Biochemist: The target is a response regulator from Flammeovirgaceae, possibly just one domain: MDNNNYLIVEDQDIETMVTSRLIKKWFPDLVSTEKRNGKEALEYLSNSKNKFPGMIMVDLIMPIMDGFEFLERYDKTFHSKHPNTIVIVFTTSINPRDKTKALSFKCVSGFLEKPIGKDELMKVLK

The starting design is a 70-residue minibinder: PNPPPPPSSESEERRRLRERPEALKKMLQYYKREIRSDPPDDSDSDESEEDREVLEAMEREYRRLAEALQ

Predicted starting complex, target first:
């Protein structure tokens, strides 16, 4: 990761709380920014005043703009400019079709099932 | 080409609702293990208070979901 800032894109506060707390326990130097849907996440990433994150964790199912639409737009707009940013899809269930579709985006480095595990996250971060 | 219209938001929302209580239960159990294994260092730290708040929020949400699905 190029910096200690990471982005969580998740509409449910409890999921965000748990994820950010676990990551803080495992990697105390990482600092989260949290957005509630894909649209807010893209606005954040488009704002040059914001430091571009070293890691993005995005859920697939969200209101307004879901994770697949976020990944499509991210892949077109940001991936080539930020090749070192690690993009991880994280989700509550393993649906083979969702996994295949998520991994079809060039920007996606990993697909993790919730609750995220330390070892699984470390494998993607390497 | 334009992707086909997504499945109705109702269909995706229903699937998500069916999976949430079990996913939250797994997350709660995992989180309890993680905080128990962590530290002998300090039982009254700000870290312990944050963990308690997270646990309470998860238990409250689990109860809400379980009631909604009955």
């Amino acid at each position: 990761m190029d910096n200690n800032n990471y982005l969580i894109v998740e509409d449910q506060d409890i999921e965000t709380m748990v994820t950010s707390r676990l990551i803080k326990k495992w990697f105390p130097d990482l600092v989260s920014t949290e957005k509630r849907n894909g649209k807010e996440a893209l606005e954040y990433l488009s704002n040059s005043k914001n430091k571009f994150p070293g890691m993005i964790m995005v859920d697939l199912i969200m209101p307004i703009m879901d994770g697949f639409e976020f990944l499509e737009r991210y892949d077109k707009t940001f991936h080539s400019k930020h090749p070192n940013t690690i993009v991880i899809v994280f989700t509550t269930s393993i649906n083979p079709r969702d996994k295949t579709k998520a991994l079809s985006f060039k920007c996606v480095s990993g697909f993790l099932e919730k609750p995220i595990g330390k070892d699984e996250l470390m494998k993607v971060l390497k | 080409p334009n992707p086909p219209p997504p499945p109705s938001s109702e269909s995706e929302e229903r699937r998500r609702l069916r999976e949430r209580p079990e996913a939250l239960k797994k997350m709660l159990q995992y989180y309890k293990r993680e905080i128990r294994s962590d530290p002998p260092d300090d039982s009254d730290s700000d870290e312990s208070e944050e963990d308690r708040e997270v646990l309470e929020a998860m238990e409250r949400e689990y109860r809400r979901l379980a009631e909604a699905l009955q």

What is the site like?

Structural biologist: A target helix presents hydrophobic I14, M17, V18 and L22 beside charged E15, R21 and K25, with I61 and P115 on nearby loops. Two binder helices lie against it. All structures and binding outcomes here are computed, not measured.

Biochemist: Would E19L, M27R and Y30M together tighten or loosen the grip?

Structural biologist: Loosen it, by prediction, leaving no reliable pose. In the first helix, E19 has no steady contact, but M27 rests on target E15, V18 and P115, and Y30 on L22, W26 and P115. Adding charge and removing a ring may disrupt that largely hydrophobic patch.

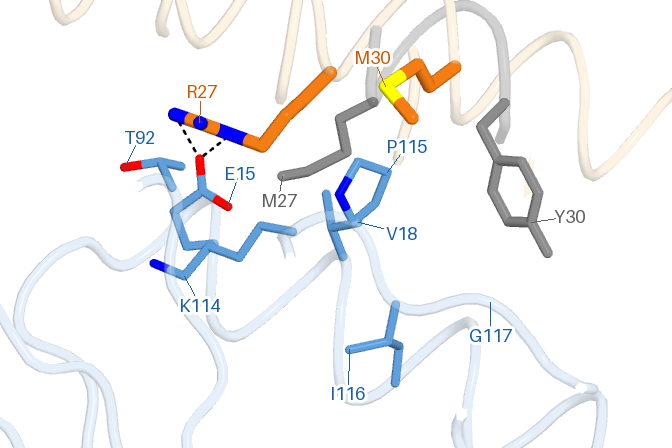
M27R and Y30M near target E15, V18 and P115, with old side chains gray, new ones orange and target residues blue. Throughout, dashed lines are the polar contacts of just the one model drawn; some don't hold up in repeat predictions, and the text doesn't count them.

Biochemist: How do E12D, M27A and Y31D affect the favourability of binding?

Structural biologist: It drops sharply in the prediction, and placement becomes uncertain. Binder E12 has no stable partner. Alanine shortens M27, and aspartate replaces a ring lying against target R21 and L22, so lost packing is a plausible cause.

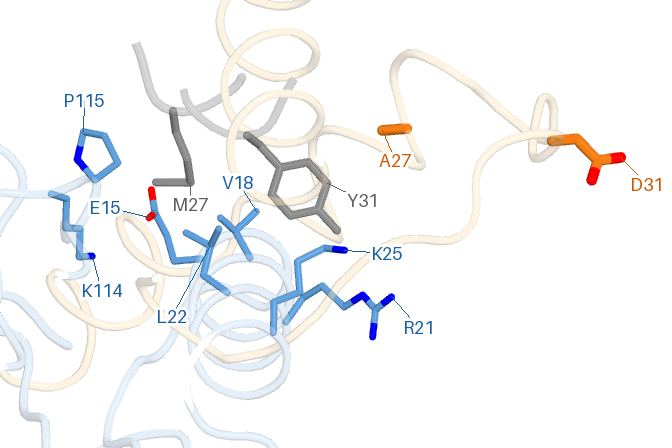
M27A and Y31D, laid onto the earlier pose, near target V18, R21 and L22.

Biochemist: With A23L, should we expect improvement?

Structural biologist: Yes, improvement is expected, and this variant becomes the incumbent. The first-helix alanine has no steady contact, whereas leucine reaches target E15, T92 and K114, apparently filling unused space. Binder R20 also gains a salt bridge to E15, and Y30 a hydrogen bond to the target's K118 backbone.

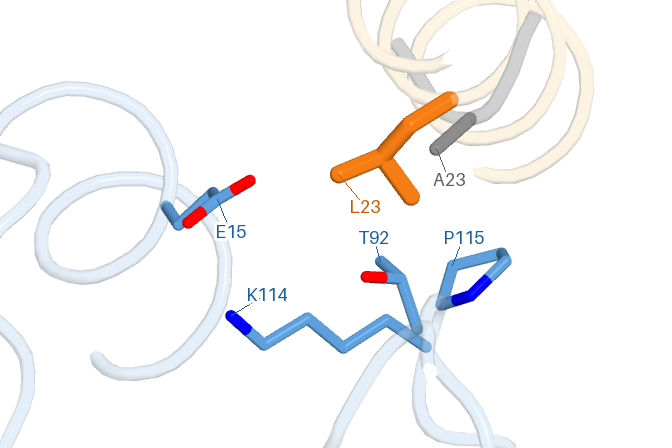
A23L beside target E15, T92 and K114.

Biochemist: What does Y31M do to affinity?

Structural biologist: It reduces predicted affinity, with no dependable pose. Flexible methionine may cover target R21 and L22 less well than the broad ring does here.

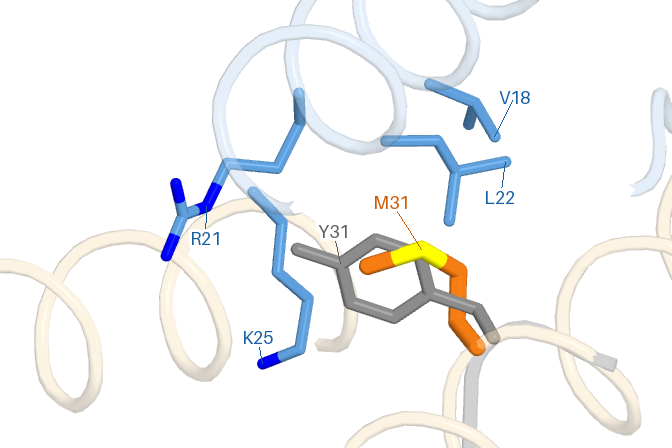
Y31M beside target R21 and L22.

Biochemist: Would R16D, K26M and M27V help engagement?

Structural biologist: No, they should hinder it badly, and the model cannot settle the binder. In the first helix, R16 grazes target I61 and K26 leans on P115. Valine is shorter than M27 and less suited to helices, but the charge reversal could matter too.

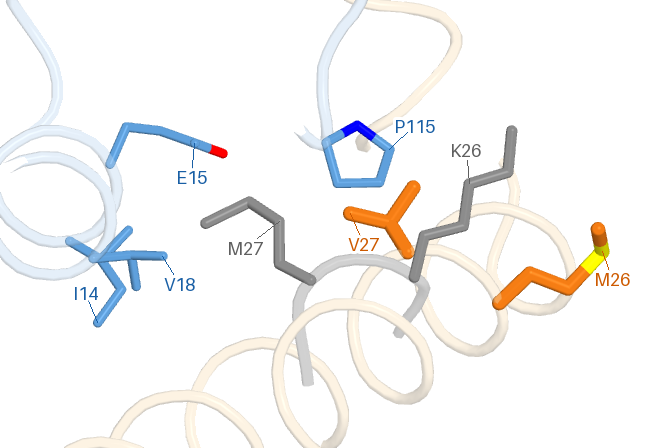
M27V and K26M near target E15, V18 and P115.

Biochemist: Tighter or looser after M27N?

Structural biologist: Looser, by prediction, with the pose in doubt. In this arrangement, small, polar asparagine probably cannot replace methionine's packing against target V18 and P115.

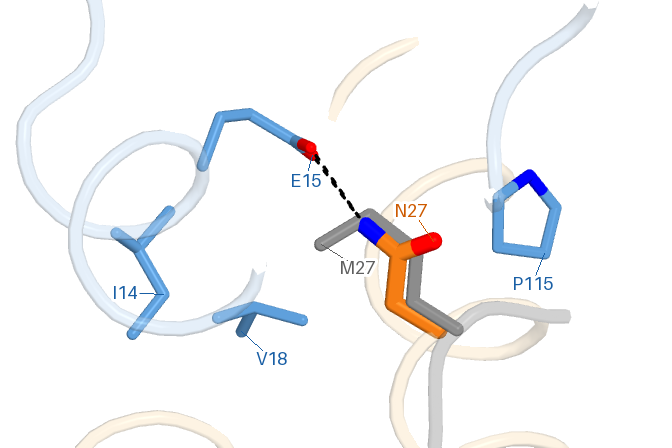
M27N near target E15, V18 and P115.

Biochemist: Would Y31M, E50A and R63A change the grip?

Structural biologist: Probably not; the prediction is about level, so the incumbent stays. Methionine keeps the tyrosine's contacts with target R21 and L22. In the second helix, A50 still touches R21 but loses the salt bridge, and position 63 has no steady contact either way. The contacts don't explain why Y31M is tolerated here but not alone.

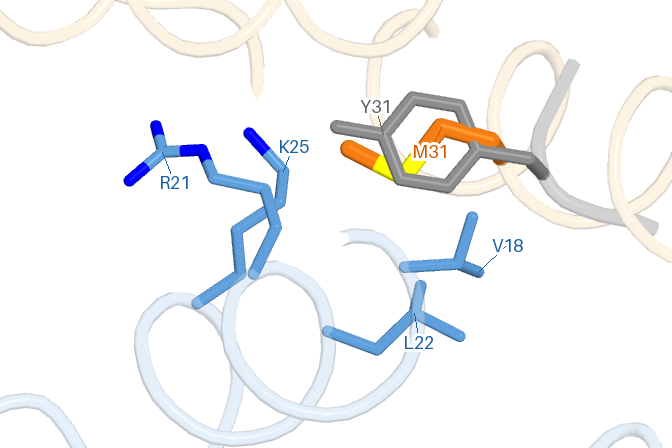
Y31M near target V18, R21 and L22.

Biochemist: How does binding respond to E47R, D51E and M58Q?

Structural biologist: It becomes much less favourable in the model, with no convincing pose. In the second helix, E47 pairs with target R21, and D51 with R21 and K25. Arginine may repel that positive patch, glutamate lengthens the acid, and glutamine puts a polar group where M58 meets target V18.

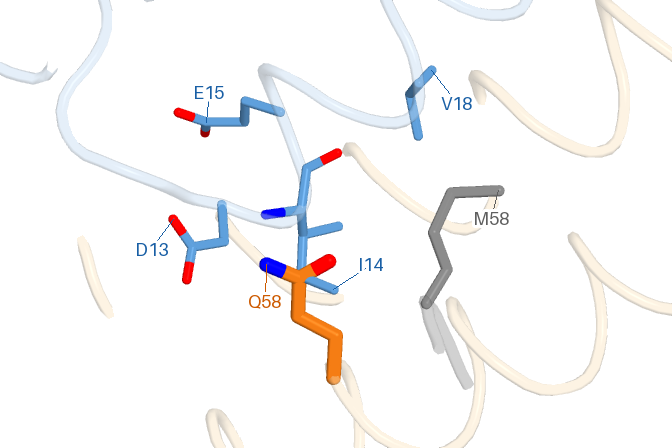
M58Q, laid onto the earlier pose, near target I14 and V18.

Biochemist: Should Y30M, Y31R and A57M improve the binder?

Structural biologist: No, expect a steep decline and an unresolved pose. Both first-helix rings go, along with Y30's hydrogen bond, and arginine brings positive charge near target R21. Methionine might also crowd target M17, which second-helix A57 touches.

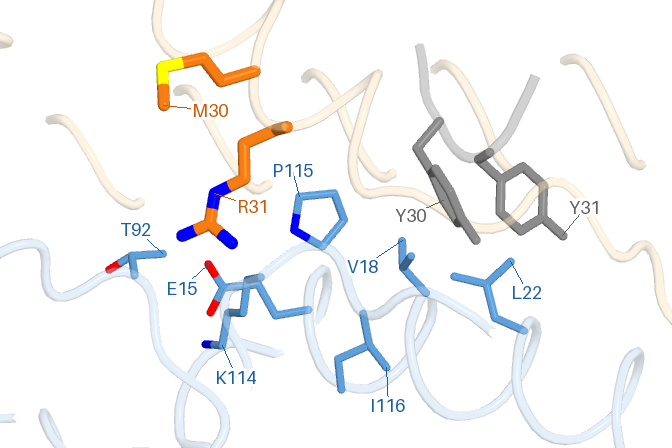
Y30M and Y31R, laid onto the earlier pose, near target V18, L22 and P115.

Biochemist: What about affinity with L23M, E47Q and V54S?

Structural biologist: Predicted affinity falls greatly, and no placement is trustworthy. Glutamine cannot keep E47's salt bridge, and serine removes second-helix V54's hydrophobic bulk against target M17, V18 and R21. Either might outweigh the milder swap at binder position 23.

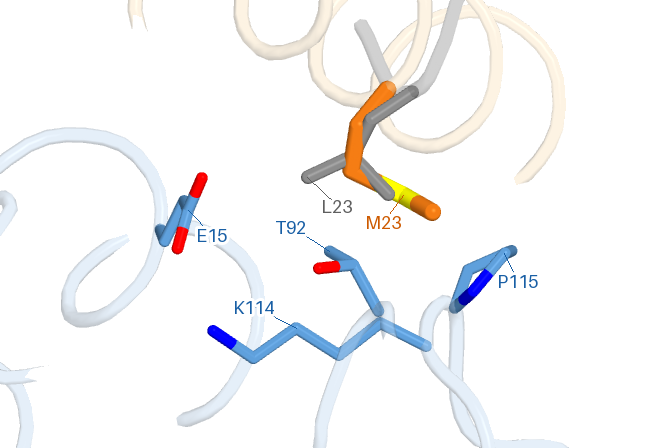
L23M beside target E15, T92 and K114.

Biochemist: Would M27N, Y31D and D51W help it engage?

Structural biologist: No, they should hinder it severely; the pose is undetermined. Two packing side chains become small and polar, while tryptophan cannot keep D51's salt bridges to target R21 and K25.

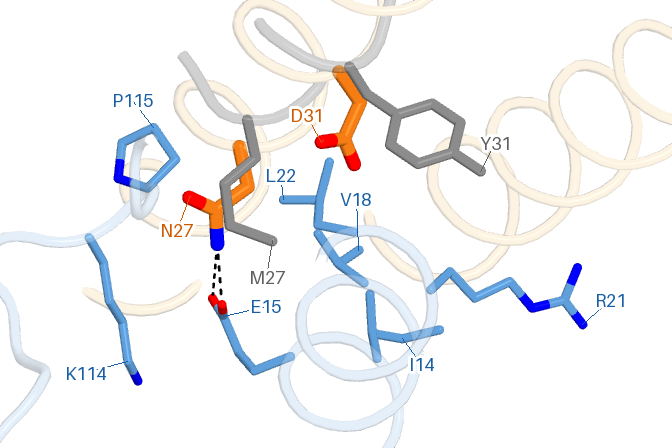
M27N and Y31D near target V18, R21 and P115.

Biochemist: Tighter or looser with L24I, Y30F and Y31E?

Structural biologist: Much looser, computationally, without a firm pose. First-helix L24 only brushes target I14. Phenylalanine lacks Y30's hydroxyl, and glutamate puts charge beside target L22. Every variant with a charge at binder position 31 fares poorly, though always alongside other edits.

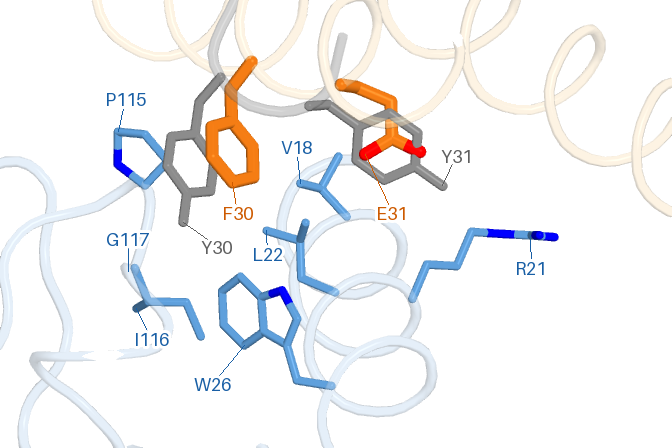
Y30F and Y31E near target L22, W26 and P115.

Biochemist: What happens to the grip with L23F, D51F and A57L?

Structural biologist: It is predicted to loosen, and docking is uncertain. D51's salt bridges are forfeited, and the larger side chains may fit poorly against target T92 and M17. Their separate effects are unknown.

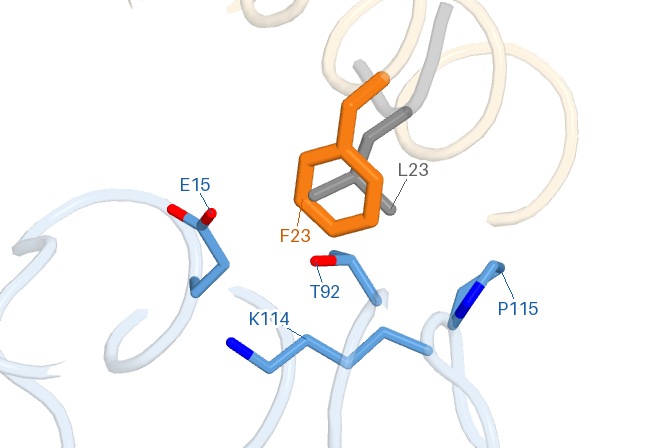
L23F beside target E15, T92 and K114.

Biochemist: How do E13R, M27N and I35F affect favourability?

Structural biologist: It goes up in the prediction, giving a new incumbent with a shifted pose. In the first helix, position 13 goes from no steady contact to skimming the target's M62–D66 loop. N27 touches target K114 instead of methionine's partners, and F35 lies on R21 and L22, whereas isoleucine meets K25.

Binder R16 gains a salt bridge to target D98, and L17 meets M62. Binder R20 trades its bonds to Q12 and E15 for a salt bridge to D11, while L23 leaves E15. Since M27N alone is unfavourable, the shift may be what accommodates it.

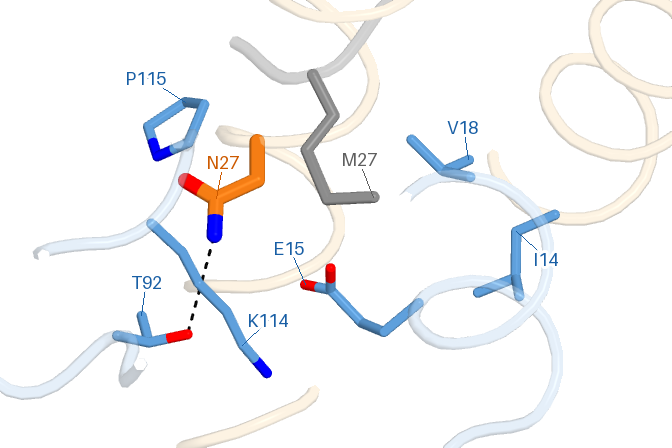
M27N near target E15, K114 and P115.

Biochemist: Should we expect improvement from E47V, E50Q and A57V?

Structural biologist: No, expect a decline. Valine loses E47's salt bridge and backbone hydrogen bond to target R21, and Q50 offers a hydrogen bond in place of a salt bridge. V57 still touches target M17, but binder V54 leaves V18. Weaker charge pairing is a likely contributor.

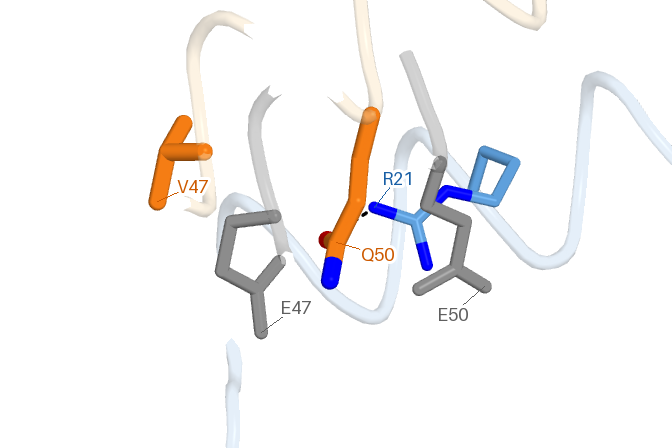
E50Q and E47V beside target R21.

Biochemist: What do E53L, M58I and A68Q do to affinity?

Structural biologist: They raise predicted affinity and are carried forward. All sit in the second helix, where positions 53 and 68 have no steady contact before or after. Isoleucine keeps methionine's partners, target I14 and V18. Elsewhere, binder N27 gains a hydrogen bond to E15, Y31 moves from L22 to E15, and F35 reaches V18 as V54 leaves it. Repacking may help, but no single edit can be credited.

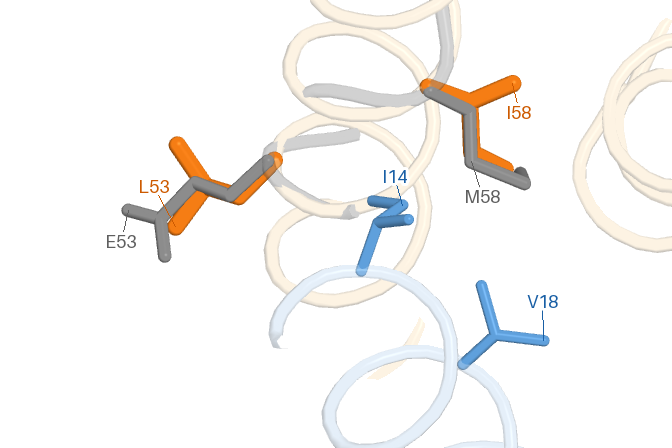
M58I and E53L with target I14 and V18.

Biochemist: Which design is best overall?

Structural biologist: That last variant, predicted to bind far better than the start, with a confident interface. It carries E13R, A23L, M27N, I35F, E53L, M58I and A68Q: PNPPPPPSSESERRRRLRERPELLKKNLQYYKREFRSDPPDDSDSDESEEDRLVLEAIEREYRRLAEQLQ

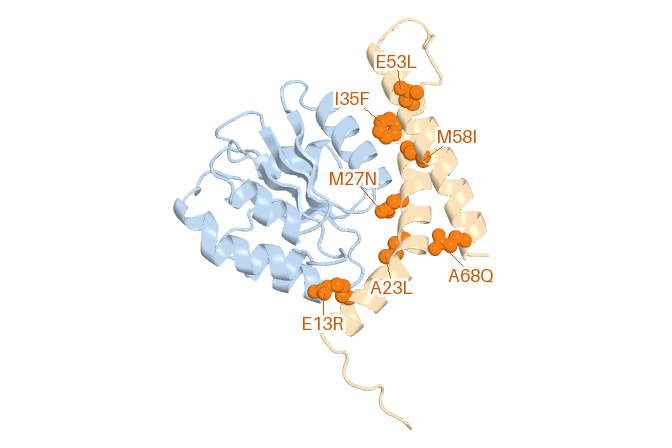
The final complex, target pale blue and binder pale orange, with changed side chains as orange spheres.

Biochemist: So what does this target want?

Structural biologist: The predictions favor hydrophobic cover for its I14, M17, V18 and L22, from binder L24, L28, F35, V54, A57 and I58, with Y30 and Y31 against P115. They favor acids at binder 47, 50 and 51 facing target R21 and K25, and arginines at 16 and 20 facing D98 and D11, with L17 on the I61 loop. Leucine at binder 23 helps in the initial pose, where 27 prefers methionine; after the shift, N27 and Y31 hydrogen-bond to target E15.

Judging mostly from combined edits, avoid charge at binder 31, polar residues at 54 or 58, and removing the acids at 47 or 51.